# Fitting a helical minibinder to the sheet of MLP-like protein 423

A beta-sheet surface poses an awkward chemical problem: a binder must cover its exposed nonpolar side chains while leaving the polar and charged groups among them either paired or open to water. This site on MLP-like protein 423 from Arabidopsis thaliana is such a surface, built mostly of strands in which leucines and isoleucines lie beside threonine, glutamine, lysine and arginine. All structures and binding effects described here came from computational prediction, and none was measured.

Target sequence: MGLSGVLHVEVEVKSPAEKFWVALGDGINLFPKAFPNDYKTIQVLAGDGNAPGSIRLITYGEGSPLVKISAERIEAVDLENKSMSYSIIGGEMLEYYKTFKGTITVIPKDGGSLLKWSGEFEKTAHEIDDPHVIKDFAVKNFKEIDEYLLKQTSA

Starting minibinder, 84 residues: SNFLTKEEVEKLTPAEREKHMRKIRKKLKAAIKVLEAFLKKHDKAMAGSSGSKDRAALEEAKDRFLKLFRKVFGGLLRQFKLLQ

In silico complex, binder last:
Amino acid sequence: MGLSGVLHVEVEVKSPAEKFWVALGDGINLFPKAFPNDYKTIQVLAGDGNAPGSIRLITYGEGSPLVKISAERIEAVDLENKSMSYSIIGGEMLEYYKTFKGTITVIPKDGGSLLKWSGEFEKTAHEIDDPHVIKDFAVKNFKEIDEYLLKQTSA
Amino acid sequence: SNFLTKEEVEKLTPAEREKHMRKIRKKLKAAIKVLEAFLKKHDKAMAGSSGSKDRAALEEAKDRFLKLFRKVFGGLLRQFKLLQ
Repeated sequence: MGLSGVLHVEVEVKSPAEKFWVALGDGINLFPKAFPNDYKTIQVLAGDGNAPGSIRLITYGEGSPLVKISAERIEAVDLENKSMSYSIIGGEMLEYYKTFKGTITVIPKDGGSLLKWSGEFEKTAHEIDDPHVIKDFAVKNFKEIDEYLLKQTSA
Repeated sequence: SNFLTKEEVEKLTPAEREKHMRKIRKKLKAAIKVLEAFLKKHDKAMAGSSGSKDRAALEEAKDRFLKLFRKVFGGLLRQFKLLQ
């Protein structure tokens, strides 16, 4: 019953991996416009917002289950493998988790893509639950992005 | 310094709210620069350290710094959230 742990989830989506990856990379602009119930604003506090070392300030909409504000640092970006990771450096998450690092990987599959998300964390106390609510929110986001991208191809 | 209560924020005009938001965002960016400078210095010191006692002292200093940073940065974030 340690304080540290990892959650994993995989989500199959229909959009091609290159399109999904491009949408993730434009998240600063796309997410508040396309998904305002989830993302109210995303602002850049350091760097360009996408490269490692960048820091984003995120305020969430009514659809966010737990967190209304976060600051995230981009830790790594692997363009060849379509993988990126980020850590939480401020916001309500840190009341529950001393550390939290998320990783997203987009893998090409027949008929679409496989999205892998993992969350590495260290709890502030033993009674704190694993961050399933954050995992579920990530899954929701992936499905919303996929639905958005599929609608863009109808023309 | 000039943190506002929820009641005080509710009394602000849109122009005043935007002015406060700009001030808080500037302070958030300044705090991030302090964090970045600290981490760069810490990483350099860790890379140059040769003993377990030296590394333990560096990690303790990092823990103290991060606790202070989280308190200050968290307060600024709470203010930004109220002003939204």

The binder engaged the target mainly through its second and third helices. From helix 2, Arg25 hydrogen-bonded to target Gln43, while Lys29 and Ile32 lay against target Leu45. Helix 3 laid Phe73, Leu77 and Phe80 across a patch including target Leu57, Ile69, Ala71 and Gly90, with Arg70 and Lys81 on the flanks. Each trial was made from, and compared with, the current lead, meaning the best design up to that point. All mutations were in the binder.

## 1. Arg25Gln

Glutamine replaced the helix 2 arginine that hydrogen-bonded to target Gln43. Predicted binding was essentially unchanged, and the starting design remained the current lead. Gln25 also hydrogen-bonded to Gln43, suggesting that this contact did not need a positive charge.

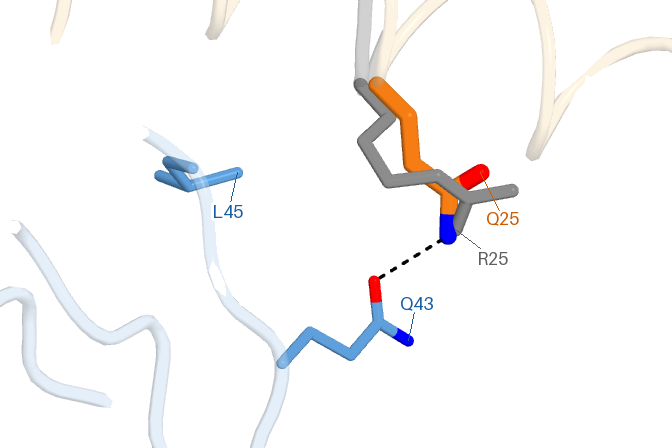
Arg25Gln is shown with the old side chain in gray, the new one in orange, and target Gln43 and Leu45 in blue. In every panel, a dashed line is a polar contact in that particular model; a bond that most other predictions lack is treated as absent in the text.

## 2. Arg25Leu, Leu28Ala and Arg70Asn

In helix 2, Arg25 bonded to target Gln43, and Leu28 grazed target Leu45 and Leu57. In helix 3, Arg70 rested against target Leu94 and hydrogen-bonded to the backbone of target Lys98.

Predicted affinity was lower, and the mutations were dropped. Leu25 made only glancing contacts, Ala28 made no consistent one, and Asn70 merely brushed target Ile89 and Leu94. Asparagine was probably too short to reproduce the arginine's interactions, though this trial alone could not assign the loss.

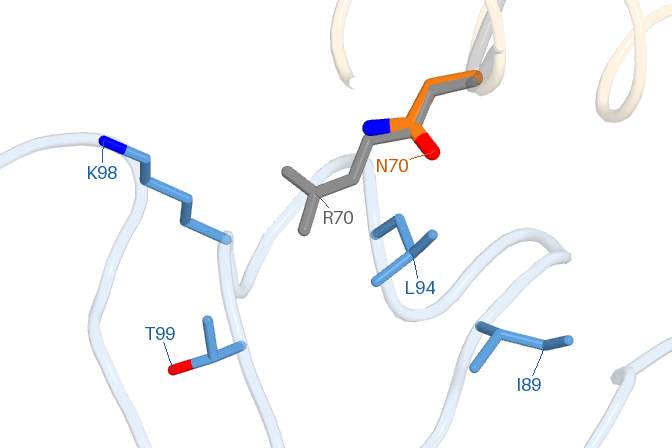
Arg70Asn is shown with target Ile89, Leu94, Lys98 and Thr99.

## 3. Ile32Val

Ile32, in helix 2, sat against target Leu45 and Ile55, and valine shortened it by one carbon. The variant was a better predicted binder and became the current lead.

Val32 kept both partners. Elsewhere, binder Leu39, Phe69 and Phe73 gained contacts with target Arg73, Ile89 and Leu45, respectively, while Leu77 lost target Ile69. The smaller side chain may have let the helices settle more comfortably onto the sheet.

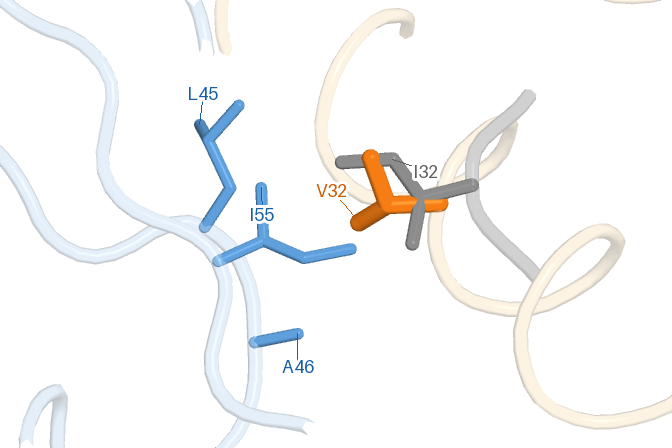
Ile32Val is shown with target Leu45, Ala46 and Ile55.

## 4. Val32Leu, Arg70Asn and Gly75Ala

Val32 touched target Leu45 and Ile55, Arg70 engaged target Leu94 and Lys98, and Gly75 in helix 3 had no regular partner. Predicted binding was greatly reduced, so the current lead stood.

The binder could not be placed reliably on the target, leaving no new contacts to interpret. Crowding at position 32 and loss of the arginine's backbone bond were both plausible causes, and an effect of Ala75 could not be excluded.

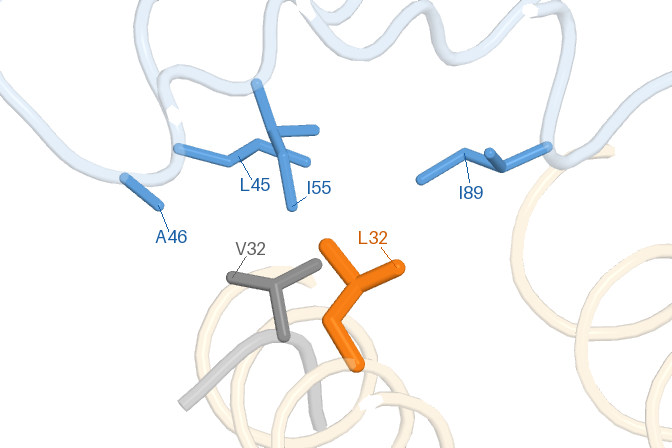
Val32Leu is shown with target Leu45, Ala46, Ile55 and Ile89.

## 5. Arg25Leu

Here Arg25, still bonded to target Gln43, was the only residue changed. Predicted affinity stayed about the same, and arginine was retained. Leu25 only skimmed target Gln43, Leu45 and Leu57, while binder Gln84 gained hydrogen bonds to target Thr41 and Thr59 amid other shifts. The bond from position 25 appeared dispensable.

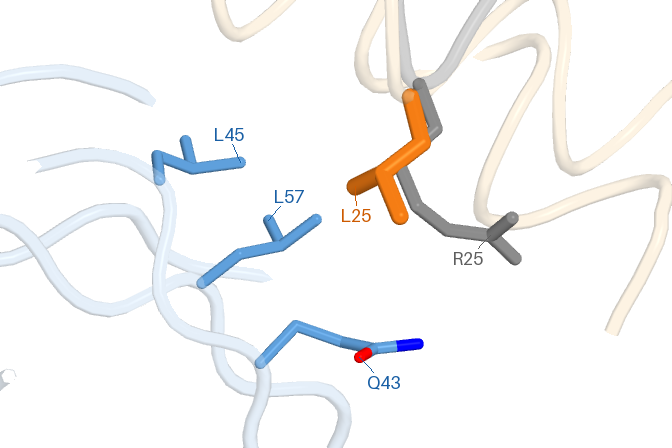
Arg25Leu is shown with target Gln43, Leu45 and Leu57.

## 6. Leu28Ala

Leu28, which leaned on target Leu45 in the current lead, was cut back to alanine. This left predicted binding effectively unchanged and was not carried forward.

Ala28 scarcely reached Leu45, but binder Leu77 picked up target Leu57 and Ile69, perhaps offsetting losses here and elsewhere. With Arg25Leu and Leu28Ala each neutral alone, Arg70Asn became the likeliest cause of the loss in trial 2, although that trial had Ile32 in the background.

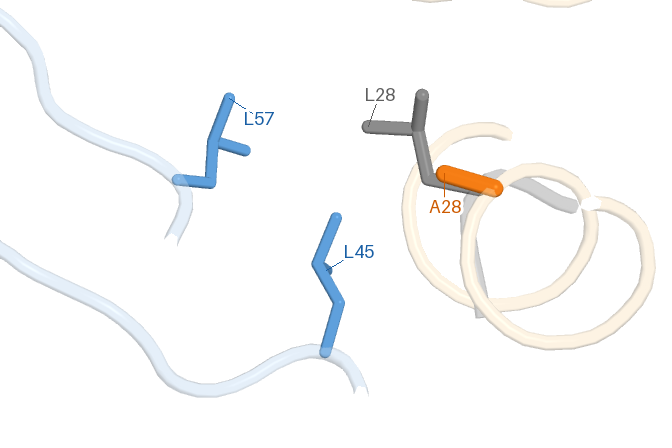
Leu28Ala is shown with target Leu45 and Leu57.

## 7. Gln84Tyr

Gln84, in the binder's C-terminal loop, lightly touched target Lys40, Thr41 and Thr59. Tyrosine there made a poorer predicted binder and was set aside.

Tyr84 actually sat more firmly against those residues and hydrogen-bonded to Thr59, so the local contacts did not explain the result. Binder Arg70 lost its contact with target Leu94, which may have contributed.

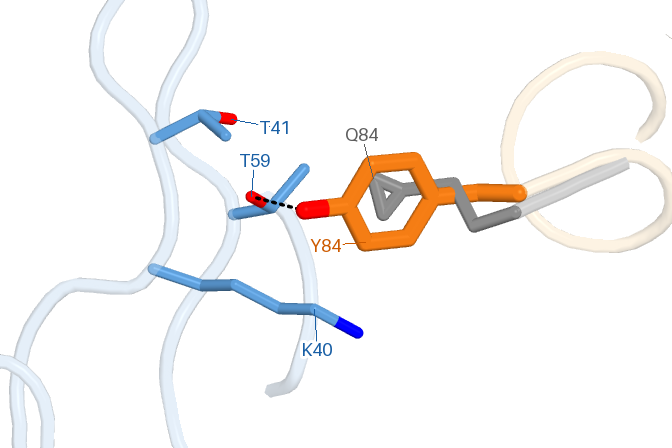
Gln84Tyr is shown with target Lys40, Thr41 and Thr59.

## 8. Glu36Asp, Leu39Tyr and Lys81Tyr

In helix 2, Glu36 formed a salt bridge with target Arg73, and Leu39 lay against the same arginine. In helix 3, Lys81 touched target Ile69 and paired with target Glu92. Together the mutations were predicted to diminish binding slightly, and none was kept.

The shorter Asp36 hardly reached Arg73, Tyr39 found no lasting partner, and Tyr81 rested on target Thr59 and Lys68. New nonpolar contacts may have partly made up for the lost salt bridges.

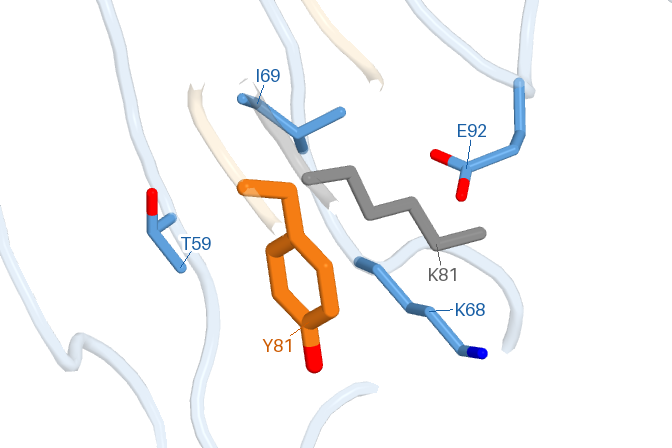
Lys81Tyr is shown with target Thr59, Lys68, Ile69 and Glu92.

## 9. Leu77Gln

Leu77, in helix 3, lay over target Gly90 and was exchanged for a polar side chain of similar size. Predicted affinity was far lower, and leucine stayed.

No dependable model of the complex emerged, but the single mutation tied the loss to this position. Glycine leaves room for a partner's side chain to approach the backbone closely, and an amide there would probably shed water without gaining compensating hydrogen bonds.

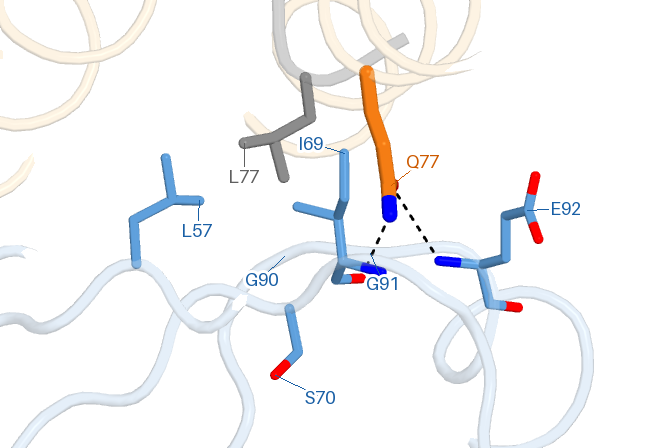
Leu77Gln is shown with target Leu57, Ile69, Ser70, Gly90, Gly91 and Glu92.

## 10. Glu36Val, Lys53Glu and Lys62Met

Glu36 supplied the salt bridge to target Arg73, whereas Lys53 and Lys62 in helix 3 had no persistent target contacts. The variant was a much poorer predicted binder and was discarded.

Its position on the target was too uncertain to read. Leaving Arg73 without an acidic partner was one possible cause, but the lysine replacements also altered the binder's charge and might have affected its fold.

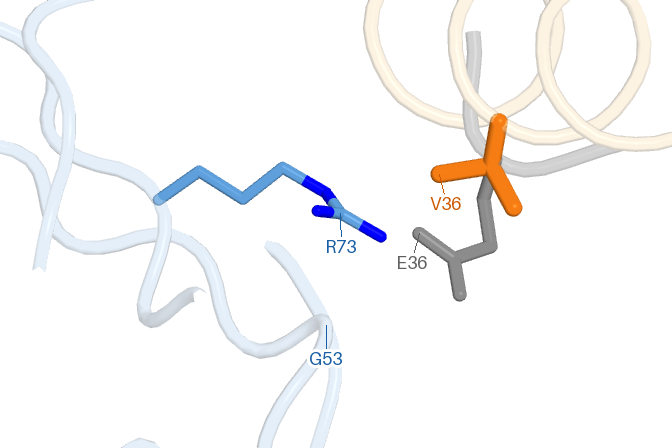
Glu36Val is shown with target Gly53 and Arg73.

## 11. Glu36Thr, Leu39Glu and Ala61Glu

This trial changed Glu36 and Leu39, both in contact with target Arg73, along with Ala61 in helix 3, which had no regular target partner. Predicted binding improved, and all three mutations joined Val32 in the current lead.

Glu39 took over the salt bridge to Arg73, while neither Thr36 nor Glu61 consistently touched the target. Binder Gln84 also gained hydrogen bonds to target Thr41 and Thr59. An acid one helical turn along may have met the arginine at a better angle, but no mutation was isolated.

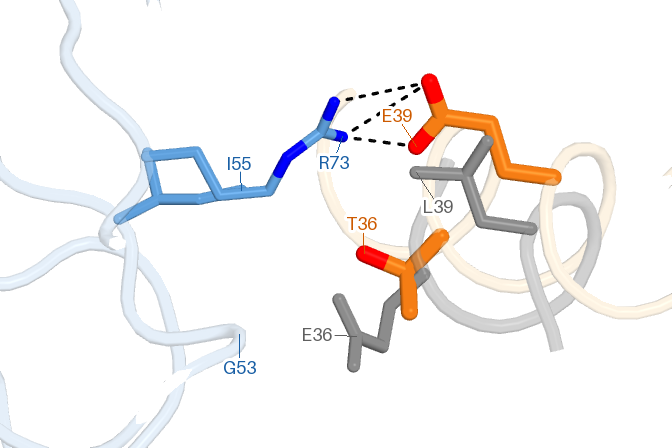
Glu36Thr and Leu39Glu are shown with target Gly53, Ile55 and Arg73.

## 12. Ala57Glu

Ala57 sat in helix 3, away from the target. With glutamate there, predicted affinity was about the same, and the current lead was kept. Glu57 also made no sustained contact, so its charge probably just faced solvent.

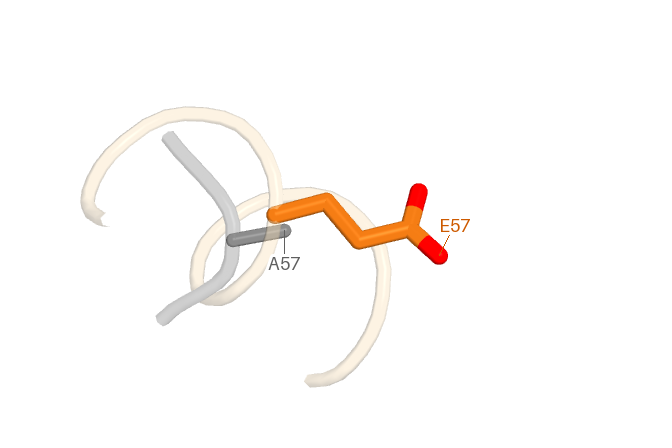
Ala57Glu is shown with no target residue near enough to draw.

## 13. Val32Trp

Val32, still seated against target Leu45 and Ile55, was replaced with tryptophan. The mutation was predicted to diminish binding sharply, and valine remained.

Trp32 touched target Ala46 and Ile55 but not Leu45. Farther away, binder Phe80 lost target Thr59 and Gln84 lost its hydrogen bonds, although new contacts formed with target Val44 and Lys98. The large ring probably levered the binder into a less favorable seating.

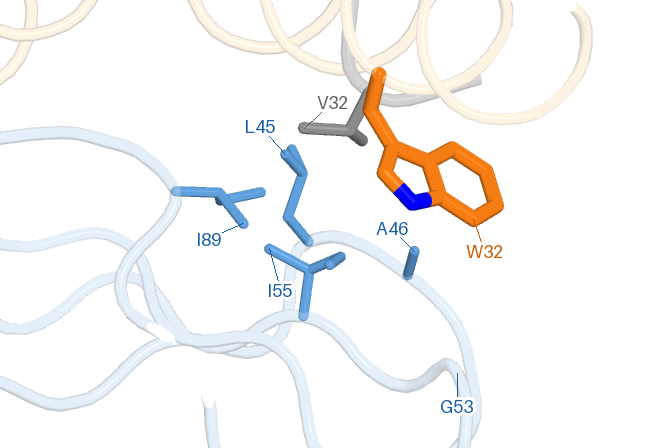
Val32Trp is shown with target Leu45, Ala46, Gly53, Ile55 and Ile89.

## 14. Lys81Leu

Lys81, near the end of helix 3, touched target Ile69 and formed a salt bridge with target Glu92. With leucine, predicted affinity was slightly higher, and the variant became the current lead.

Leu81 lay against target Lys68 and Ile69, and binder Gln84 gained contact with target Lys40. A compact nonpolar contact seemingly repaid the loss of the salt bridge, which may have been worth little if exposed to water.

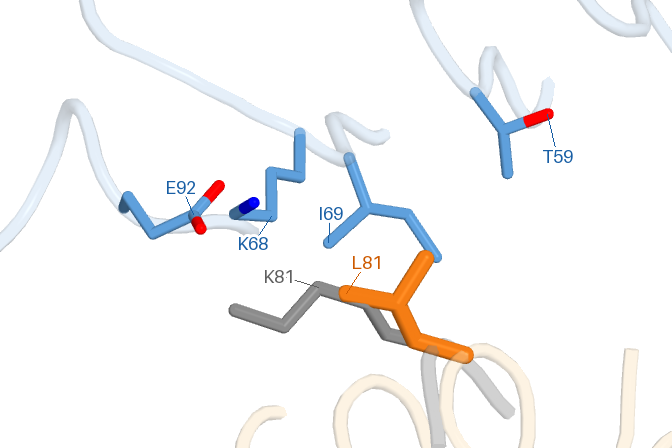
Lys81Leu is shown with target Thr59, Lys68, Ile69 and Glu92.

## What this target wants from a binder

The best design overall came from trial 14 and carried Ile32Val, Glu36Thr, Leu39Glu, Ala61Glu and Lys81Leu. It was a far better predicted binder than the start, with a confidently modelled interface.

Final sequence: SNFLTKEEVEKLTPAEREKHMRKIRKKLKAAVKVLTAFEKKHDKAMAGSSGSKDRAALEEEKDRFLKLFRKVFGGLLRQFLLLQ

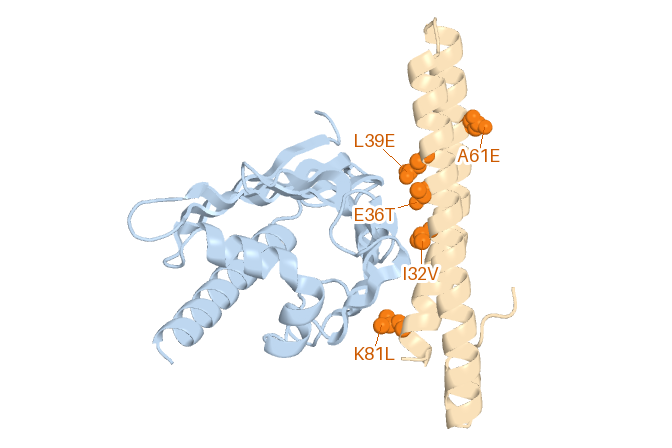
The final complex is shown with the target in pale blue, the binder in pale orange, and side chains that differ from the start as orange spheres.

The predictions favored a nonpolar face on binder helix 3, with Phe73, Leu77, Phe80 and, marginally, Leu81 covering the region of target Leu57, Ile69, Ala71 and Gly90. The evidence was strongest for Leu77, while the phenylalanines were never varied. On helix 2, they favored a small branched valine at position 32 against target Leu45 and Ile55.

Around that core, the favored designs kept an acid within reach of target Arg73, Glu39 in the best of them, and a long Arg70 reaching the backbone of target Lys98. Both preferences were inferred from combined mutations. Binder positions 25, 28 and 57 tolerated the substitutions tried. The predictions argued against a polar residue at 77, a bulky ring at 32 and tyrosine in place of Gln84, even though that tyrosine made closer contact.